Editing a minibinder against a plant lipid transfer family protein

Target sequence: MEFLRTAAMAILLLSMTFESGEAVCNMTQEGFDACKPSVTPPNPPPPSAACCKALANADLPCLCSYKNSPLLPALGIDPGLAMTLPPKCNLKLPANC

Starting binder sequence: SILWAGIAKILKLGKAGDPDEFRKALKAHFDLLDRFERVLDEFEKTEEGKSEEMRYAVRRAKRKLRENRELAKRLRAAFEKAANN

Here is the predicted structure of the unmutated complex.
Amino acid sequence: MEFLRTAAMAILLLSMTFESGEAVCNMTQEGFDACKPSVTPPNPPPPSAACCKALANADLPCLCSYKNSPLLPALGIDPGLAMTLPPKCNLKLPANC
Amino acid sequence: SILWAGIAKILKLGKAGDPDEFRKALKAHFDLLDRFERVLDEFEKTEEGKSEEMRYAVRRAKRKLRENRELAKRLRAAFEKAANN
Repeated sequence: MEFLRTAAMAILLLSMTFESGEAVCNMTQEGFDACKPSVTPPNPPPPSAACCKALANADLPCLCSYKNSPLLPALGIDPGLAMTLPPKCNLKLPANC
Repeated sequence: SILWAGIAKILKLGKAGDPDEFRKALKAHFDLLDRFERVLDEFEKTEEGKSEEMRYAVRRAKRKLRENRELAKRLRAAFEKAANN
């Protein structure tokens, strides 16, 4: 009983919180979620301030290395839209992107 | 969240192209999701778990687990398709 309750409480807390320390290319889940609408067709909105802040802190060369990965569509990311996103935040794409 | 940590590891291994490590990380992630689901299922049977507050919290957590499982399935399918070509 006590162990089951403790485990359930931990799952509820851990599953519902965002942690800034877990990142891919210095993009946390918060940053990824903020940008996702702007890279998902149809009719993507302009990137939010939160998205642009996340991209400004991101490792753009690292993100660029994923541009041809089949994992992008699986994440719901349109690769073409993703490549247009940093310029919309006044950020410069790396040379090989 | 620990759910994102699992997805992040899967994404990093998917880029590196090592199929055995990718598949191992996926299995570990699915096993974790299964364990979480079982704990929540058993908690729902308790008096505390049947309270309105806890039922709402559990339903929300199960939705997040389900969404994460579906994402992991899509990542696996995309990787395996590319690995077979």

The target is a Zingiberales protein with a bifunctional inhibitor/plant lipid transfer protein/seed storage helical domain, and the binder is an 85-residue, three-helix protein. Binder helix 1 lies against target E22 to V24, Q29, F32, S65 and Y66. Helix 2 follows the target's largely hydrophobic N-terminal helix, and helix 3 reaches target P70 to L75. No binder here was made or assayed; all structures and binding effects are computed. Each trial edits the best binder so far, called the parent.

Trial 1 modifies the binder through K15->E and E42->D, and its predicted affinity falls sharply. In the parent, K15 hydrogen-bonds to target S65 and rests on Y66, while E42 touches target L4. Both replacements are shorter and one reverses a charge, so lost reach or altered electrostatics could be responsible. The variant cannot be placed reliably, leaving its contacts unknown.

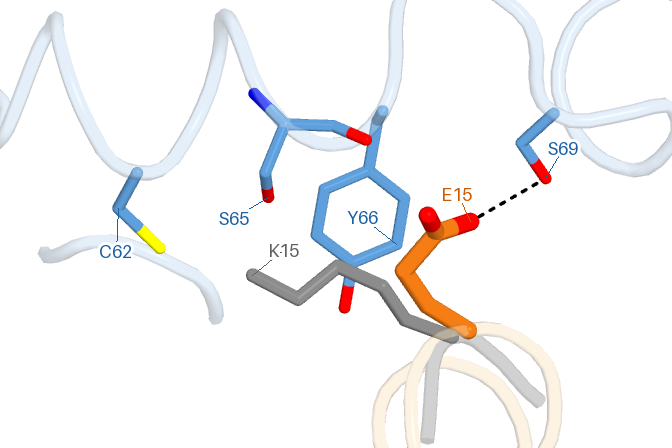
K15->E beside target S65 and Y66, with the old side chain gray, the new one orange and target residues blue. The close-ups each come from a single predicted structure, whose polar contacts are dashed; the text goes by what most predictions agree on, which may be fewer bonds.

With K12->Q and F36->Y in trial 2, the binder is expected to bind less avidly. Y36 keeps the contact with target I11. K12, however, hydrogen-bonds to the backbone of target A23 and lies against V24, whereas Q12 only grazes target A23 and Y66. Losing the long, charged donor is the likelier cause, though the edits are not tested separately.

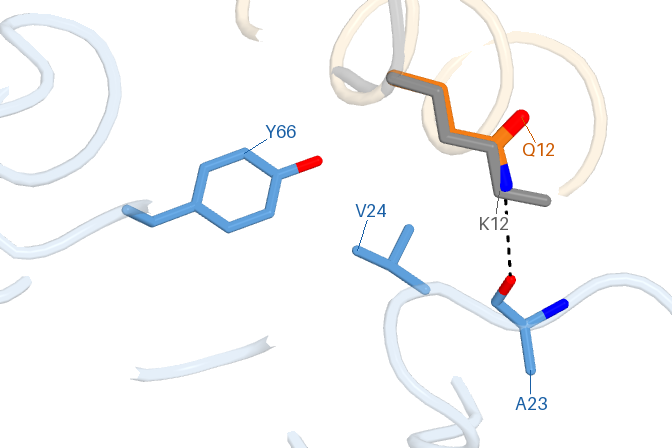
K12->Q near target A23, V24 and Y66.

In trial 3, the binder carrying S1->N and L75->I compares very unfavorably with the parent in the computation, and yields no dependable complex. The parent's S1 only brushes the target, but its L75 nestles against target L71 and L75. Isoleucine is just as hydrophobic, yet branches nearer the backbone and may fit this patch poorly.

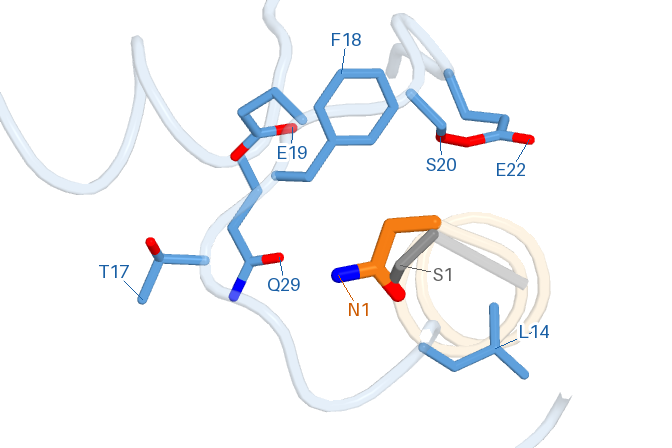
S1->N near target T17, F18, E19 and Q29.

Consider L40->Q and L75->F, the edits of trial 4. They are predicted to hurt binding badly, and the binder's position becomes uncertain. Glutamine puts a polar amide where L40 meets target I11 and L12, and phenylalanine brings a broad ring to the target's leucine pair. Either could disturb a hydrophobic contact.

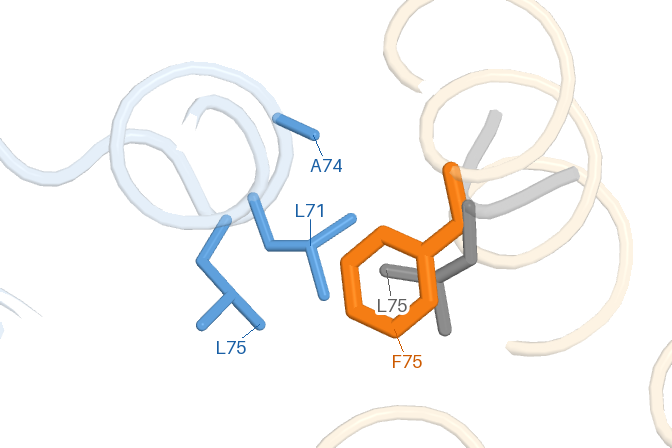
L75->F beside target L71, A74 and L75.

The L40->W, R74->W variant of trial 5 is, as modelled, a far weaker binder with no settled placement. Tryptophan may be too large for the space L40 occupies beside target I11 and L12. At binder position 74, it replaces the flexible arginine that hydrogen-bonds to the backbone of target A74.

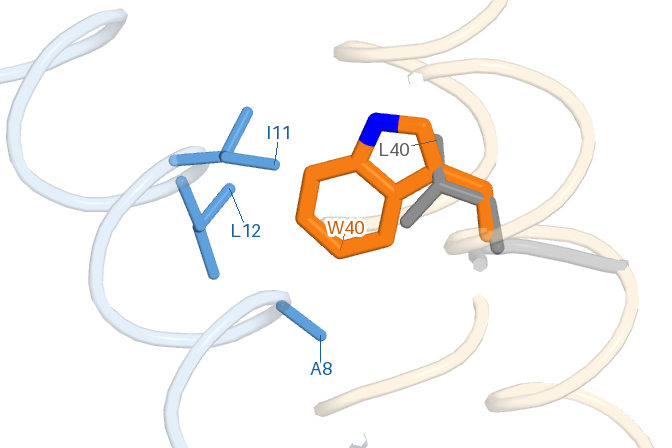
L40->W beside target A8, I11 and L12.

Trial 6 introduces S1->P, K15->S and F36->I, and predicted affinity drops steeply, again without a trustworthy complex. Proline removes the hydroxyl at the binder's tip, serine probably cannot span the distance K15 covers to target S65 and Y66, and isoleucine replaces the ring lying on target I11. Their individual effects are unresolved.

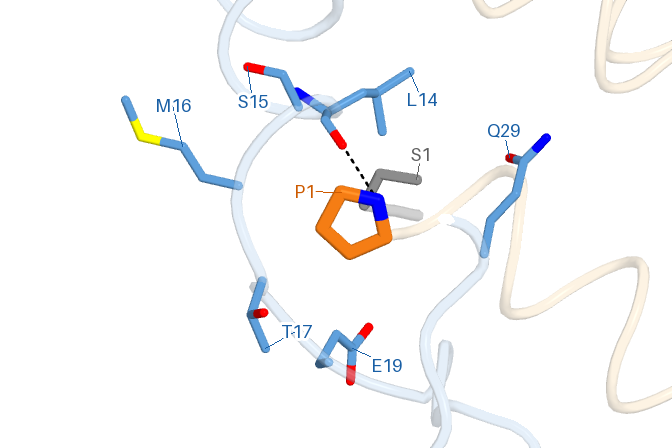
S1->P near target M16, T17, E19 and Q29.

With A5->R and V39->A in trial 7, the binder is expected to bind much as before. R5 touches target E22, as A5 does. The small A39 gives up valine's contacts with target A7, A8 and I11 and only skims M9. The binder shifts: its F36 moves from target I11 to L12, L40 trades target I11 for M9, L65 finds target M16, and E42 leaves target L4. Gains and losses apparently balance, and the parent stays.

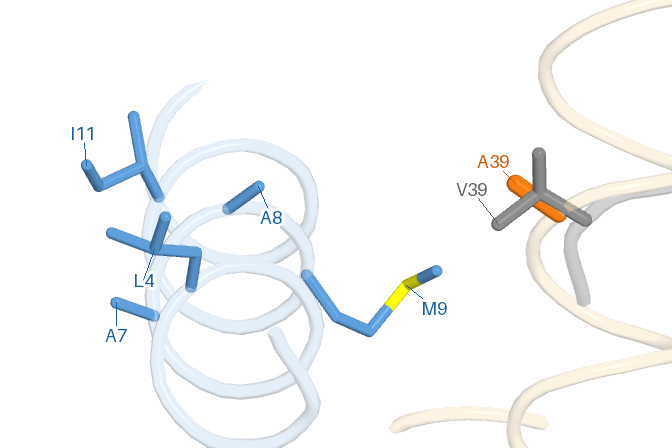
V39->A near target A7, A8, M9 and I11.

In trial 8, the binder carrying L40->F, R74->H and L75->Y computes as much poorer than the parent and cannot be positioned with confidence. Histidine may fall short of the target A74 backbone, and tyrosine brings bulk and a hydroxyl to target L71 and L75. These changes obscure whatever F40 does near target I11 and L12.

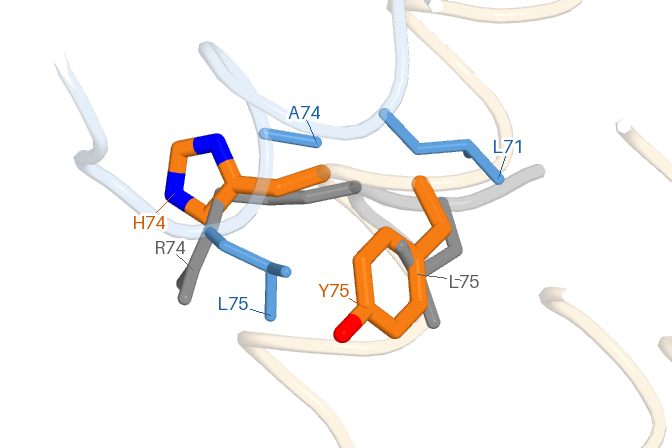
L75->Y and R74->H beside target L71, A74 and L75.

Now take K64->W, L75->E and A82->G, in trial 9. Predicted binding suffers greatly, and no reliable arrangement emerges. Glutamate places a charge against the target's leucines, tryptophan adds bulk where K64 meets target S15, and glycine removes the methyl group touching target P70. All the replacements of binder L75 accompany large losses, suggesting a preference for leucine, although none is made alone.

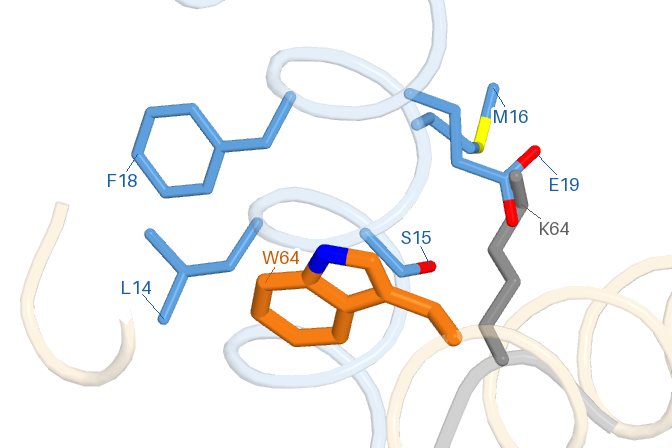
K64->W near target L14, S15 and M16.

The L11->Q, F43->L variant of trial 10 appears far weaker in the model, with its placement unresolved. The parent's L11 sits among target V24, L71 and L75, a greasy pocket that should suit an amide poorly. Leucine at binder position 43 also offers less surface than the ring covering target A8 and M9.

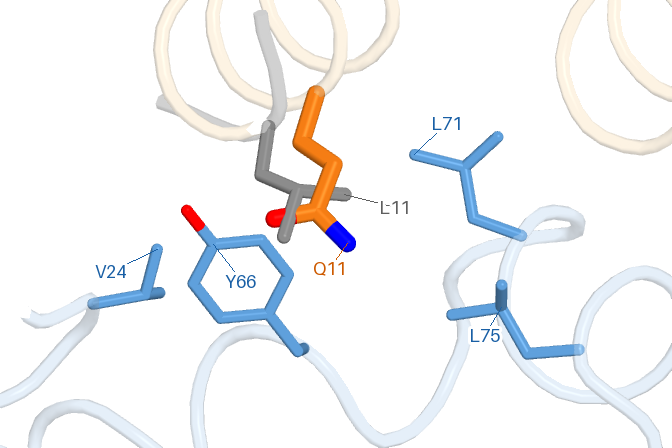
L11->Q among target V24, Y66, L71 and L75.

Trial 11 makes E48->A and R74->I, and computed affinity falls a long way, leaving no credible complex. Alanine removes the negative charge that pairs with target R5, and isoleucine's side chain cannot hydrogen-bond to target A74. Either loss could matter.

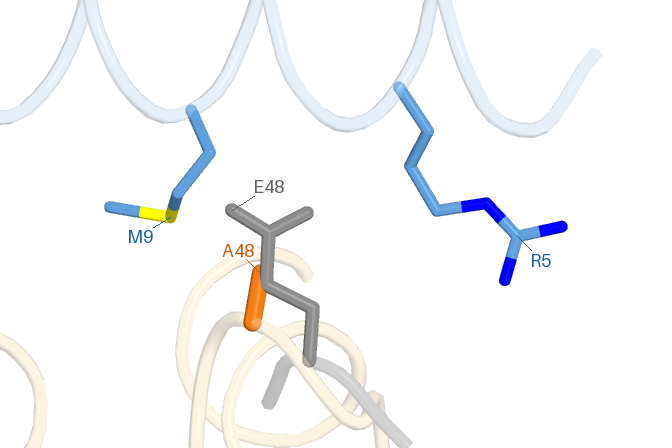
E48->A near target R5 and M9.

With A8->P, K12->E and T46->I in trial 12, the binder is expected to bind far less avidly, and its position is indeterminate. A8 only grazes target V24, but proline there probably distorts binder helix 1. Glutamate cannot replace K12 as a donor to target A23, and may repel target E22. Isoleucine changes the loop residue touching target M1.

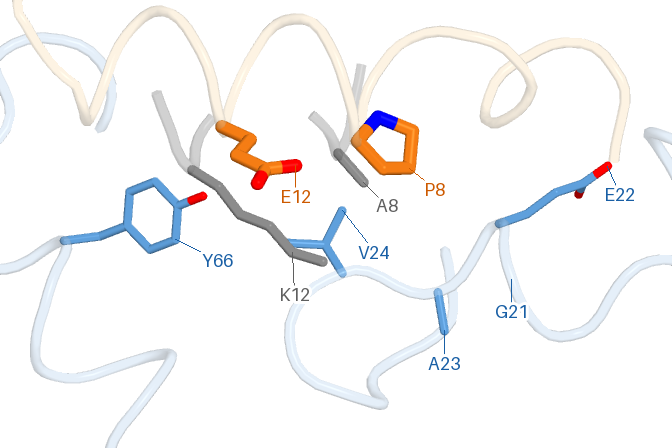
K12->E and A8->P near target E22, A23 and V24.

In trial 13, the binder carrying W4->F and L40->F compares favorably with the parent in the computation. F4 forfeits tryptophan's hydrogen bond to the target E22 backbone, but still touches target E22, Q29 and F32, and adds T28. F40 spreads over target M9, L12, L13 and M16, where leucine meets I11 and L12.

The binder shifts as well. Its F36 leaves target I11 and V39 leaves target A7 and A8, while S1 settles against target M16 and hydrogen-bonds to Q29. A flat, nonpolar ring plausibly suits this methionine- and leucine-rich face, though F40 is also present in the much weaker variant of trial 8, and neither edit can claim the gain alone. Both are carried into the new parent.

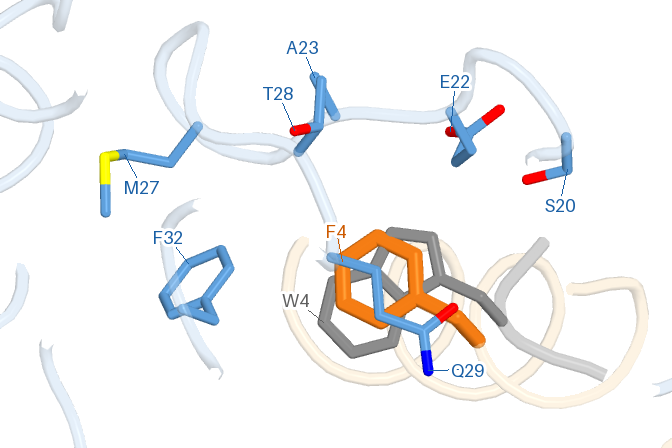
W4->F near target E22, T28, Q29 and F32.

Turn to F36->W and K64->T, in trial 14. Together they weaken predicted binding. F36 now covers target L12 and M16, but W36 keeps only M16. T64 makes firmer contact with target M16 than lysine does, yet binder I2 loses its contact and backbone hydrogen bond with target S15. The larger ring may seat less well and disturb the neighboring binder N-terminus.

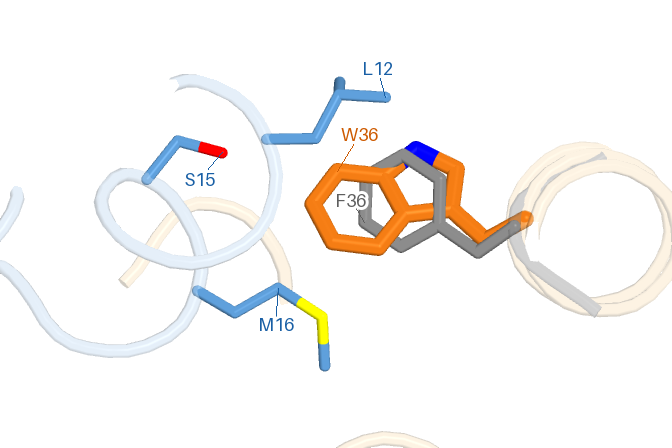
F36->W beside target L12, S15 and M16.

The G14->W, R60->L, A61->W variant of trial 15 is modelled as a much weaker binder. Glycine only brushes target L71, whereas W14 lies against target Y66, S69, P70 and L71. W61 adds target L13 to alanine's contact with M16, and position 60 makes no lasting contact either way. Binder S1 loses a backbone hydrogen bond to target S20, but the contacts do not explain so large a decline.

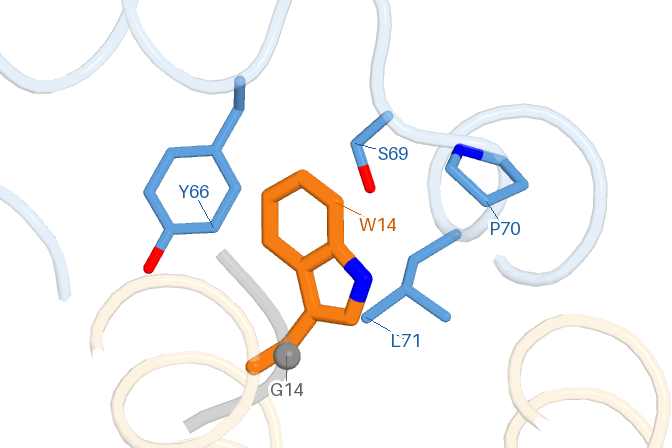
G14->W beside target Y66, S69, P70 and L71.

Trial 16 applies E48->A, A57->V and L71->F, and predicted affinity drops heavily, with no dependable placement. E48 now lies near the like-charged target E2 but still pairs with R5; alanine removes both interactions. The other edits add bulk where binder A57 grazes target L13 and binder L71 meets target L75, so crowding may contribute.

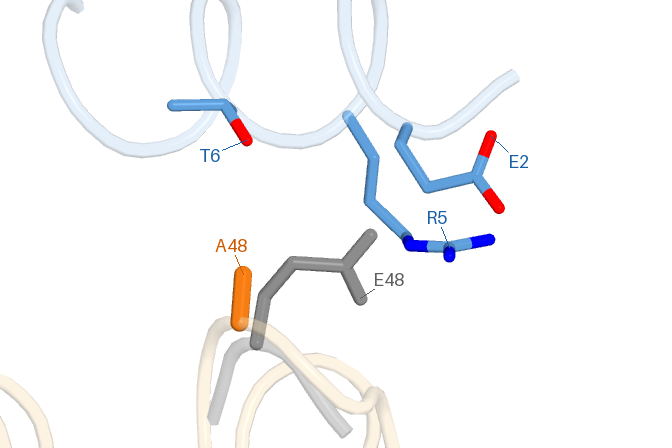
E48->A near target E2, R5 and T6, with the variant laid onto the parent's pose.

With K15->H, E48->D and V58->T in trial 17, the binder is expected to bind more avidly. H15 preserves lysine's hydrogen bond to target S65 and its contacts with S65 and Y66. D48 only skims target E2 and T6, giving up both the close like-charge approach and the salt bridge. Binder E42 now meets target R5 and forms a salt bridge with it, so that pairing need not come from position 48.

T58 touches target M9, whereas valine has no steady partner. Binder L3 gains target M16 and V39 regains target A8, while L11 loses its backbone hydrogen bond to target Y66. Less repulsion and closer packing may both help, but no edit is isolated. All three are kept.

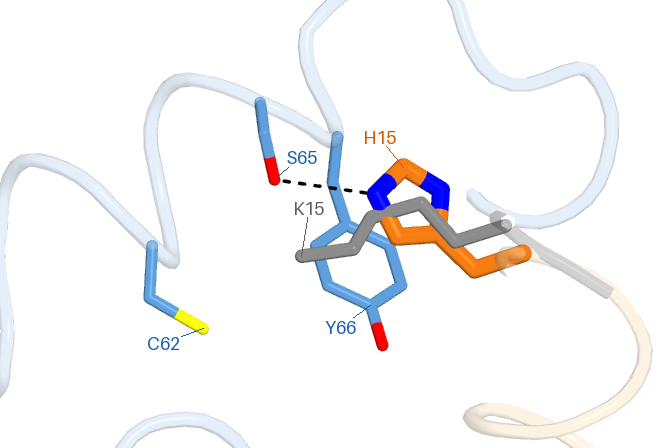
K15->H beside target C62, S65 and Y66.

This is the best design overall, combining W4->F, K15->H, L40->F, E48->D and V58->T. Its interface is modelled with confidence, and it is predicted to bind far better than the starting binder.

Final binder sequence: SILFAGIAKILKLGHAGDPDEFRKALKAHFDLLDRFERVFDEFEKTEDGKSEEMRYATRRAKRKLRENRELAKRLRAAFEKAANN

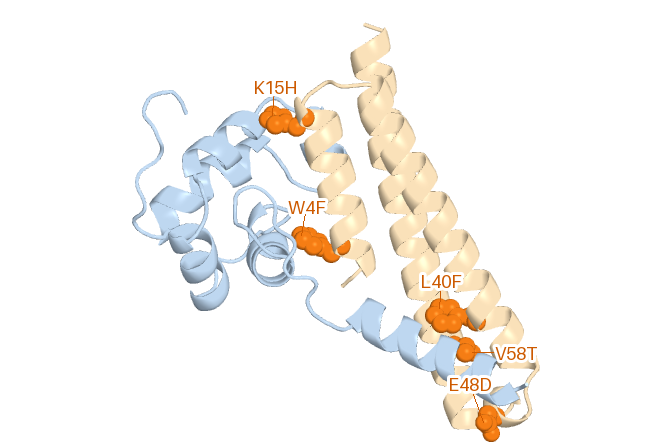
The final complex, with the target pale blue, the binder pale orange and the changed side chains as orange spheres.

For this target, the predictions favor hydrophobic coverage of M9, L12, L13 and M16, supplied by binder F36, V39, F40 and F43. They favor leucines at binder positions 11, 71 and 75 against the target's L71 and L75 patch, and phenylalanine at binder position 4 against target T28, Q29 and F32.

Polar contacts complete the predicted interface. Binder S1 hydrogen-bonds to target Q29, K12 engages target E22 and the A23 backbone, and R74 reaches the target A74 backbone. Binder position 15 appears to need a donor with enough reach for target S65, such as histidine or lysine, and target R5 a nearby acidic partner.

Because edits always come in groups, the cautions are inferences. The predictions argue against polar groups on the leucine patch, replacing binder K12, L75 or R74, removing the charge at position 48, proline inside helix 1, and adding tryptophan simply to enlarge the contact surface.